# Shaping a minibinder against a halobacterial DUF192 protein

A tyrosine on one of the target's helices stood out in the starting model, with side chains from several parts of the binder gathered around it. The target was a DUF192 domain-containing protein from Halobacteria, possibly a single domain of it, and the binder was a 63-residue miniprotein. Nothing here was measured: all structures and effects on binding are computed predictions.

Target sequence: MPLRSSRRQCLQYIAVGVTGAGFAGCVGDSPAQSETTTEDSDTTQVHAEYETTDVRIESAEGDRLGTVTAAIADTGELRYLGLSDTENLPENRGMLFIYDSSGNRTFVMREMDFGIDIVYADSEGVITSIHHADAPGPDEDGNNQQYPGQGQYVLEINKDWTTARDIEAGDVLVSEEIA

Starting binder: MKAILFLSTENETYVLKKRKGYYEVRYIPPNGGHSKPKLVRRVKSLEEAKEIYPDYKLSVYYR

This is the structural model for those sequences.
Amino acid sequence: MPLRSSRRQCLQYIAVGVTGAGFAGCVGDSPAQSETTTEDSDTTQVHAEYETTDVRIESAEGDRLGTVTAAIADTGELRYLGLSDTENLPENRGMLFIYDSSGNRTFVMREMDFGIDIVYADSEGVITSIHHADAPGPDEDGNNQQYPGQGQYVLEINKDWTTARDIEAGDVLVSEEIA
Amino acid sequence: MKAILFLSTENETYVLKKRKGYYEVRYIPPNGGHSKPKLVRRVKSLEEAKEIYPDYKLSVYYR
């Protein structure tokens, strides 16, 4: 009954003494995303409280180059968090950042634990640019690692995932969440 | 695990950074994470933050 994955835990009480949100809000409640089995549970527990979408990447000629299951980041909070709250990203998982319109954007490596590919795509899902970003070093501020691009959608996935699949600008992201 | 606190409306998002004895209220630009959220003010407590931003939703995420 989880539908209201408002369980994004937008609000909760925490004994750490710094949070004061005292109600369940959209969130709190659930669920009980039912994790049915342990042994057959795969790393899909990553981003368990997120809505997800499958993102297929196709060449301009329509050849399938790869697919990821992407957590959806379509609010200011989710986009700010990005993958910084993810310790390990399974090979075919990622995050799809969704904006209301195409625009100039700058993604950074704020508090990232691993390297990623940052894939910008326009309103039709056509890839405009790809960056291969290293994780910040222990003394580095990831806010200073800036990767600008233009698009309405940004896909973050493990570093070199696109290289391994010969994905380049002009290829197309295909998802129910895109155009 | 650390808690990350936000104040938000449909159009604006702030992150609250806890310091010793106060919180920094920092603006998150809507265009995909400029390098650092900009300090807007300091508040002594979450109650003060709610007084200044009464129409904002306070939310928390763990990381």

That tyrosine, the target's Tyr80, lay against the binder's Phe6, Val15, Ile28 and Pro37. At each step, a script mutated the best design so far, called the parent, and the variant was compared with it. All mutations were in the binder.

## The binder's sheet and the target's helix

Step 1 combined S8D, P30K and L58I. Ser8, on the binder's first strand, had hydrogen-bonded to the target's Glu77. Pro30, in a loop, had grazed the target's Tyr99, and Leu58, on the fifth strand, had no stable contact. The variant's predicted affinity was lower than the parent's. It could not be placed reliably on the target. An aspartate facing Glu77 might have been repelled, although that mutation was not tested alone.

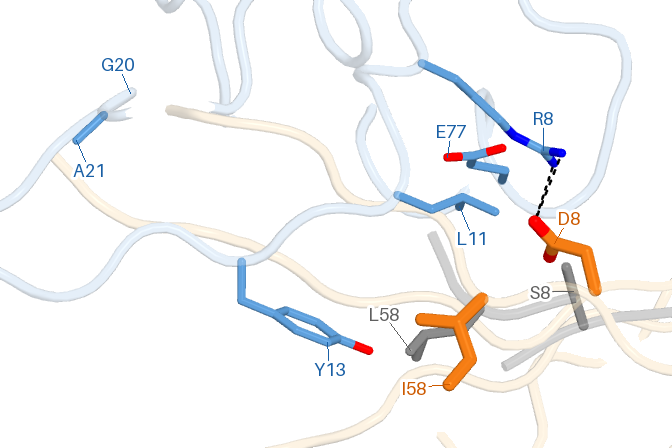
L58I and S8D near the target's Leu11, Tyr13 and Glu77, with old side chains gray, new ones orange and target residues blue. These views use one predicted model apiece and draw its polar contacts as dashes; only those that persist from model to model count as bonds in the text.

Step 2 introduced N31F, L58W and S59N. The binder's Asn31 had brushed the target around Arg105, Ser59 had lightly touched the target's Leu11 and Glu77, and Leu58 had been unengaged. The set was likely detrimental to binding. No dependable pose emerged, and such faint original contacts did not explain why.

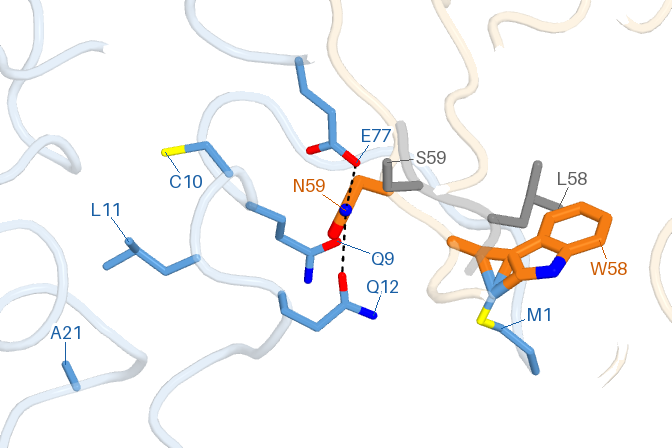
S59N and L58W with the target's Leu11, Gln12 and Glu77.

Step 3 made F6Y, Y23E and V60Y, all on strands. Phe6 had rested on the target's Glu77, Tyr80 and Leu81, Val60 had skimmed its Gln9 to Leu11, and Tyr23 had no lasting contact. According to the model, these mutations likely diminished binding. The complex became uncertain. An added hydroxyl may have fitted poorly at position 6, but the other mutations could also have contributed.

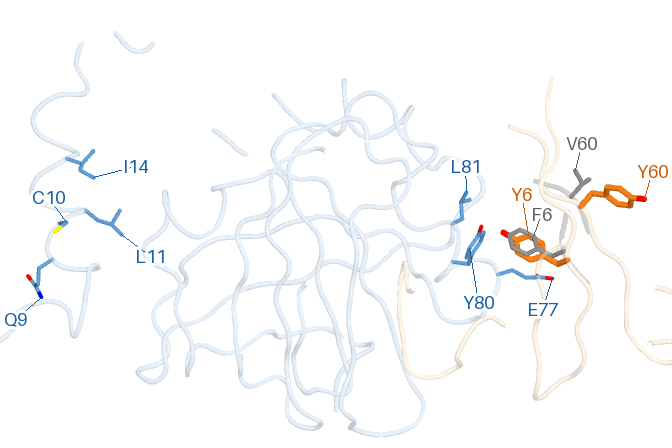
F6Y and V60Y with the target's Leu11, Glu77, Tyr80 and Leu81.

## The binder's loops and tail

Step 4 was H34N alone. The binder's His34, in a loop, had only glanced off the target's Thr106, Val108 and Asn143. The variant was likely a much better binder, and it became the parent.

In the shifted pose, Asn34 paired its backbone with the target's Thr106, lay against Phe107, and hydrogen-bonded to the backbone of Val108 and, through its own backbone, to Arg110. The binder's Gly32 and Ser35 joined this network, while its Lys36 gave up a salt bridge to the target's Asp141. A short polar side chain probably let the loop settle along the target's strand, where backbone groups could pair.

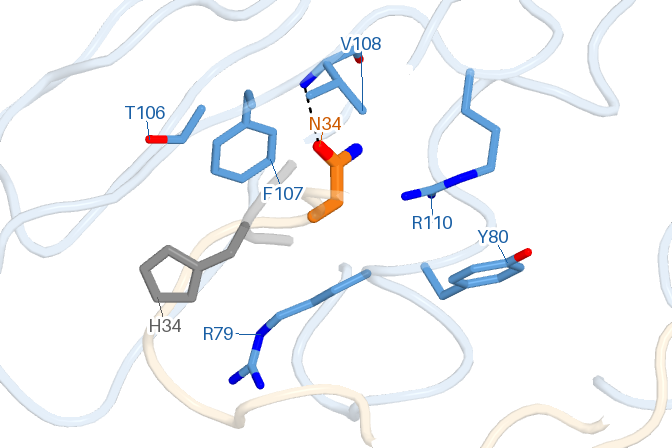
H34N with the target's Thr106, Phe107, Val108 and Arg110, the old binder overlaid on the new pose.

Step 5 brought V15G, G33N and R63Q. Val15, on the second strand, had leaned on the target's Tyr80, and Gly33 had grazed the strand around Thr106. The terminal Arg63 had contacted the target's Ser84 and Asp85 and formed a salt bridge with Glu111. Predicted affinity fell far below the parent's, and the binder had no trustworthy placement. Stripping a side chain from beside Tyr80 or replacing a flexible loop glycine could each have been costly.

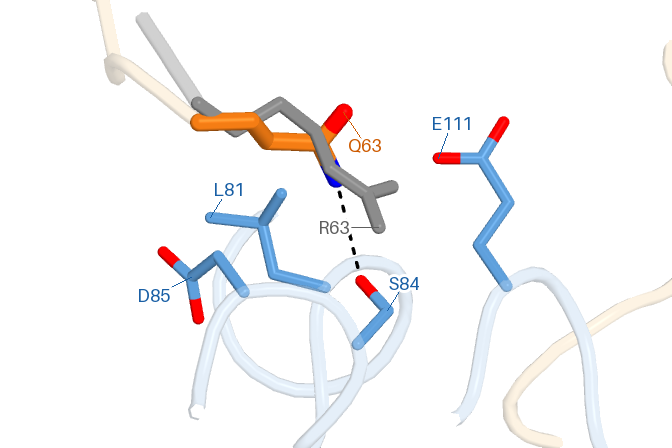
R63Q with the target's Ser84, Asp85 and Glu111.

Step 6 joined P37S and Y62E to R63Q. The binder's Pro37 had sat against the target's Tyr80, Tyr62 had no steady partner, and Arg63 had held the same salt bridge. The combination was likely unfavorable for binding. The pose moved, and neither Ser37 nor Glu62 engaged the target. Gln63 still reached Ser84 and Asp85, but not Glu111. Losing the proline's nonpolar contact was one plausible cost.

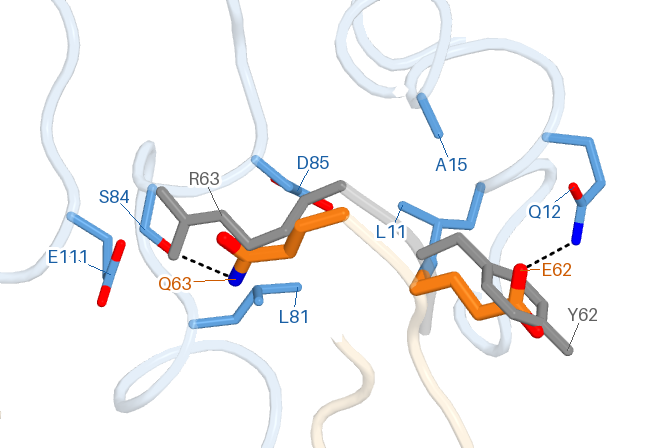
R63Q and Y62E with the target's Gln12, Ser84, Asp85 and Glu111.

Step 7 was I28V, shortening a loop residue that had packed against the target's Tyr80. The model indicated that it likely weakened binding. Val28 still touched the tyrosine, but the pose shifted. Isoleucine's extra carbon may have filled the space more snugly.

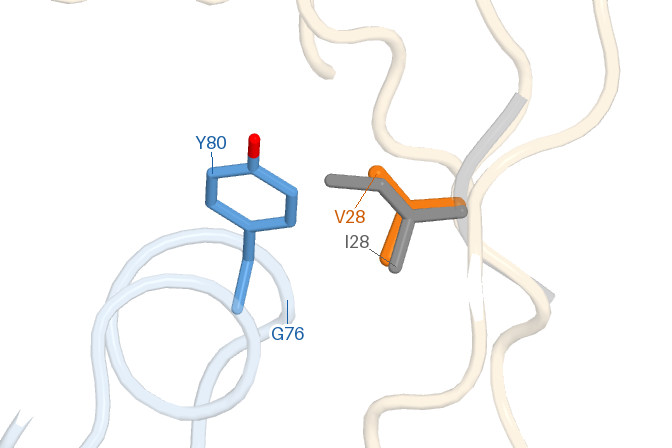
I28V with the target's Gly76 and Tyr80, the old binder overlaid on the new pose.

## The strand pairings and their surroundings

Step 8 combined L5Y, K57R and R63Q. Neither Leu5, on the binder's first strand, nor Lys57, on its fifth, had a stable contact, while Arg63 had bridged to the target's Glu111. This variant was likely a better binder and became the parent, with Asn34 retained.

The binder repositioned, with Tyr5 on the target's Ile14 and Arg57 on its Tyr13. The binder's Leu58 gained backbone pairing with Ile14, and Phe6 reached the target's Leu11. Gln63 kept only a contact with Asp85. Closer engagement of the target's N-terminal strand probably outweighed the lost salt bridge, though no single mutation could be credited.

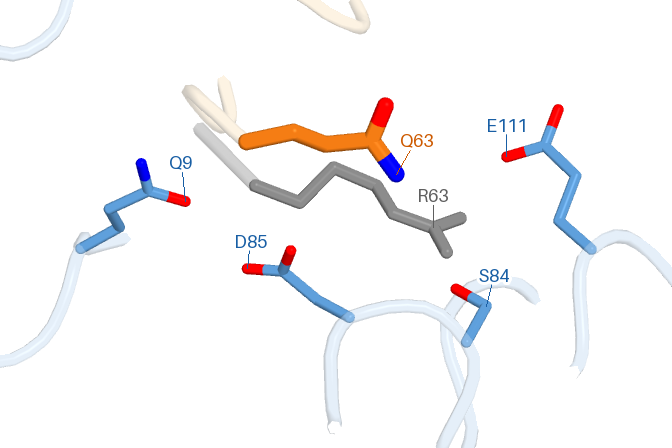
R63Q with the target's Gln9, Ser84, Asp85 and Glu111, the old binder overlaid on the new pose.

Step 9 was N34E. Asn34 had tied the binder's loop to the target's Thr106, Phe107, Val108 and Arg110. The variant's affinity appeared far lower in the prediction. Glu34 made only fleeting contacts, the binder's Ser35 lost its pairing with Thr106, and Arg57 left the target's Tyr13 for Glu77. Glutamate was probably too long for the site, and its charge may have added to the penalty.

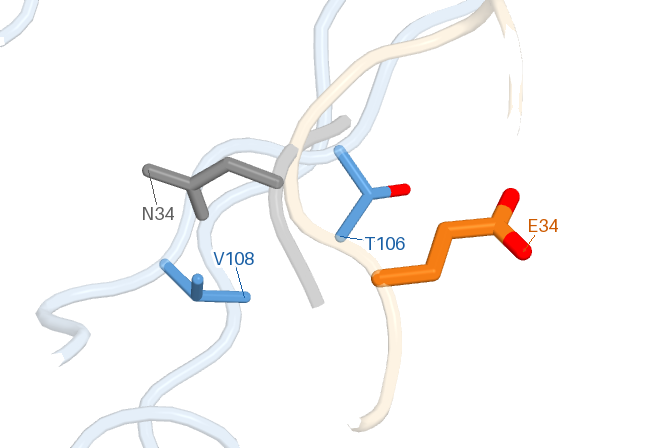
N34E with the target's Thr106 and Val108, the old binder overlaid on the new pose.

Step 10 made N31K, S35T and Y56I. The backbone of Asn31 had bonded to the target's Arg105, and that of Ser35 to Thr106 and Arg110, while Tyr56 had no firm contact. Together they were likely very harmful to binding. None of the new residues held the target, and the binder's Leu58 came unpaired from Ile14. Threonine's branch or a lysine near Arg105 may have unsettled the loop and displaced the whole binder.

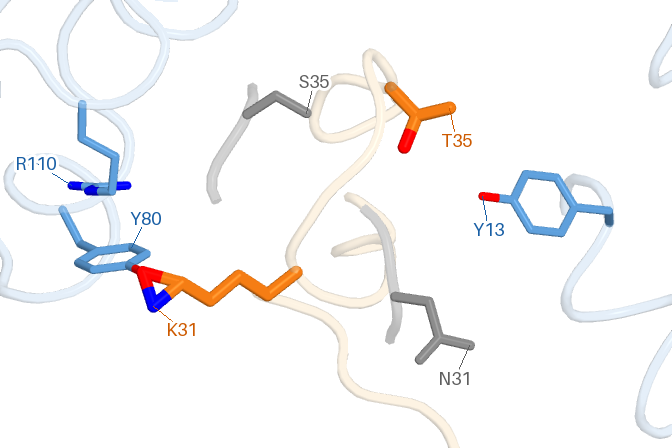
N31K and S35T with the target's Tyr13, Tyr80 and Arg110, the old binder overlaid on the new pose.

Step 11 introduced Y5F, N34D and Y56Q. Tyr5 had covered the target's Ile14, Asn34 had anchored the loop, and Tyr56 had been free. By the model's account, binding was likely reduced. Asp34 kept the asparagine's contacts, consistent with a preference for short side chains, but lay near the target's like-charged Glu156. Phe5 left Ile14, and the pairing at the binder's Leu58 was lost. Repulsion or the missing hydroxyl could have been responsible.

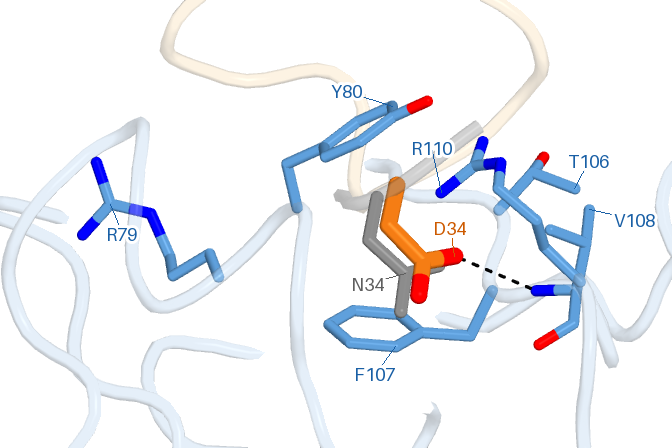
N34D with the target's Thr106, Phe107, Val108 and Arg110.

## The residues around Tyr80 and Leu81

Step 12 combined F6Y, N31L and Y61F. Phe6 had spanned the target's Leu11, Glu77, Tyr80 and Leu81, and Asn31 had bonded to Arg105. Tyr61, on the fifth strand, had contacted the target's Gln9, Leu11 and Leu81 and hydrogen-bonded to Asp85. The result was likely a much poorer binder. Leu31 kept its backbone bond, but Tyr6 and Phe61 both left the two leucines, and Phe61 had no hydroxyl for Asp85. These similar rings were apparently not interchangeable, though their effects could not be separated.

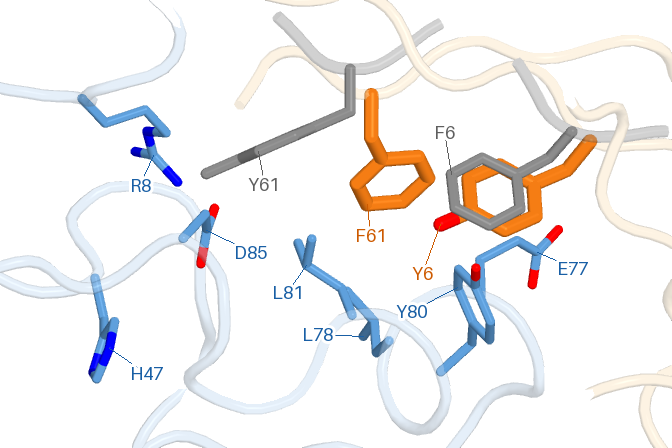
Y61F and F6Y with the target's Glu77, Tyr80, Leu81 and Asp85.

Step 13 was P37G, removing a ring that had rested on the target's Tyr80. Predicted affinity was lower than the parent's. Gly37 made no lasting contact, and despite new bonds elsewhere, the binder's Gly32 and Asn34 lost their pairing with Thr106. Proline probably supplied both packing and loop rigidity, which neither glycine nor the earlier serine could match.

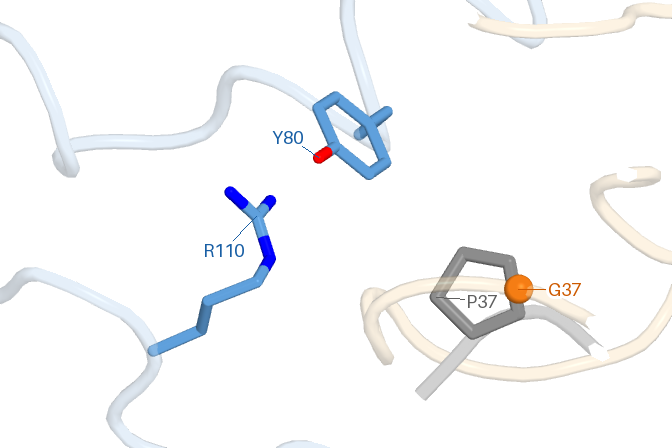
P37G with the target's Tyr80 and Arg110.

Step 14 made I28L, P30L and R57H. Ile28 had touched the target's Tyr80, Pro30 had skimmed Arg79 and Tyr99, and Arg57 had lain on Tyr13. The set was likely strongly detrimental to binding. Leu28 added a contact with the target's Gly76 and Leu30 a backbone bond to Arg79, but His57 was disengaged and Leu58 unpaired. Gains at the helix seemingly could not offset losses along the strand.

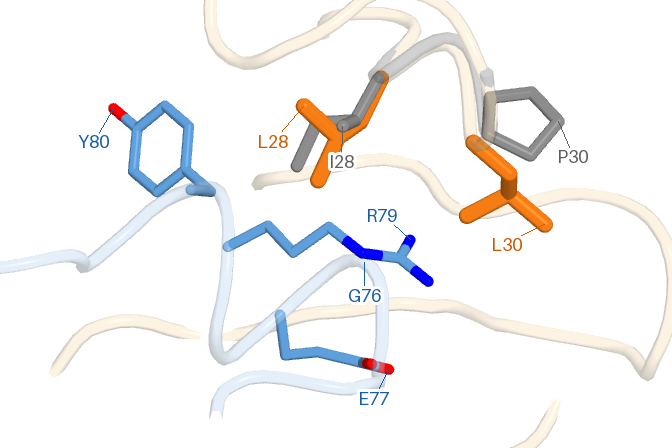
I28L and P30L with the target's Gly76, Arg79 and Tyr80, the old binder overlaid on the new pose.

Step 15 brought F6H, K17Q and S35P. Phe6 had linked the target's helix to Leu11, Lys17 on the second strand had hydrogen-bonded to Tyr80, and Ser35 had paired with Thr106. The model suggested that binding was greatly diminished, and it gave no reliable pose. Histidine is more polar than phenylalanine, and proline lacks a backbone NH, so several anchors may have failed together.

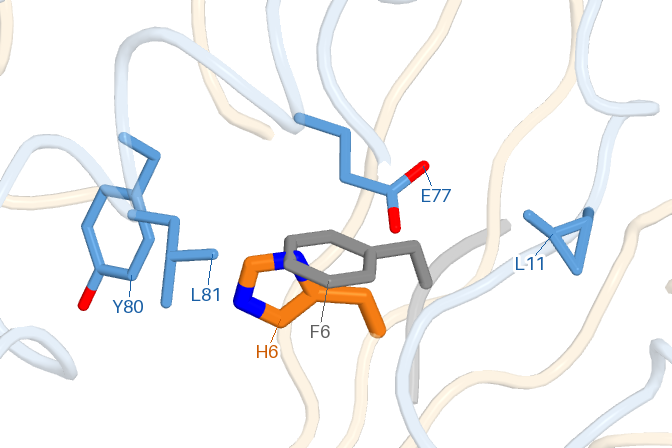
F6H with the target's Leu11, Glu77, Tyr80 and Leu81.

Step 16 was F6L alone, replacing the ring that had touched the target's Leu11, Glu77, Tyr80 and Leu81. The variant was likely a far weaker binder. Leu6 reached only Glu77 and Tyr80. The binder's Val60 lost its backbone pairing with the target's Gln12, and Tyr61 its bond to Asp85. Taken with the tyrosine and histidine variants, this suggested a need for a broad, fully nonpolar ring.

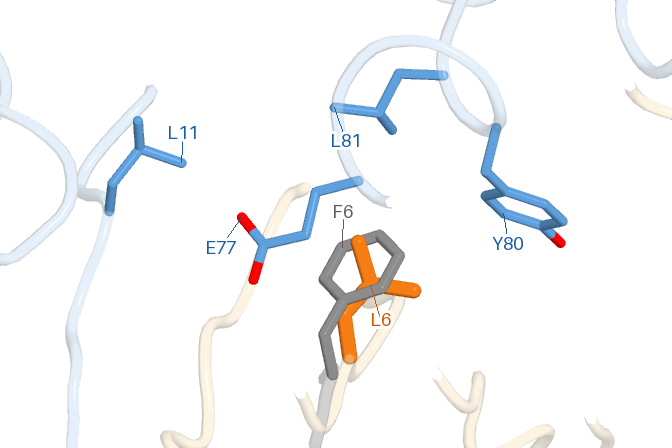
F6L with the target's Leu11, Glu77, Tyr80 and Leu81.

## The whole interface

The best design came from step 8 and carried L5Y, H34N, K57R and R63Q. It was predicted to bind far better than the starting binder, with a confidently modelled interface.

Final binder: MKAIYFLSTENETYVLKKRKGYYEVRYIPPNGGNSKPKLVRRVKSLEEAKEIYPDYRLSVYYQ

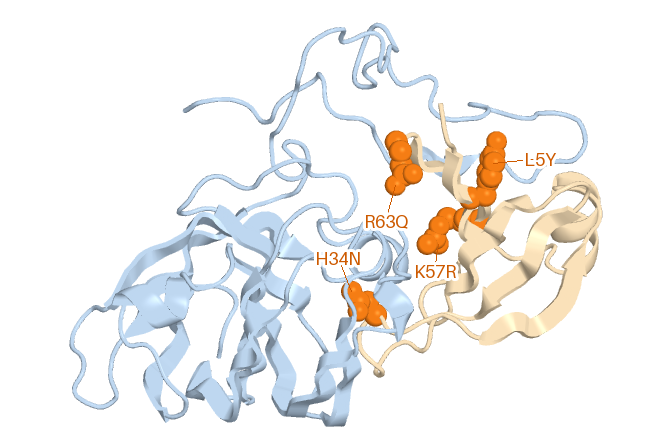
The final complex, with the target pale blue, the binder pale orange and side chains that differ from the start as orange spheres.

The predictions favored a binder that enclosed the target's helix and paired with two of its strands. At the helix, they favored Phe6 spanning Tyr80, Leu81 and the neighboring strand's Leu11, with the binder's Ile28 and Pro37 providing nonpolar packing on Tyr80. Smaller side chains at any of these three positions fared worse. The binder's Val15 and Lys17 also met Tyr80, and Ser8 bonded to Glu77, though these were never varied alone.

Along the target's Thr106 to Arg110, the preference was for a short, neutral, polar residue at position 34, namely asparagine, in a loop able to pair its backbone. Histidine and acidic residues were disfavored there. Along the target's Gln12 to Ile14, the favored design paired through Leu58 and Val60, flanked by Tyr5 and Arg57, with the hydroxyl of Tyr61 available to the target's Asp85. The salt bridges from the binder's Lys36 and Arg63 appeared expendable, whereas the predictions consistently disfavored mutations that broke the backbone pairings, even when new contacts formed elsewhere.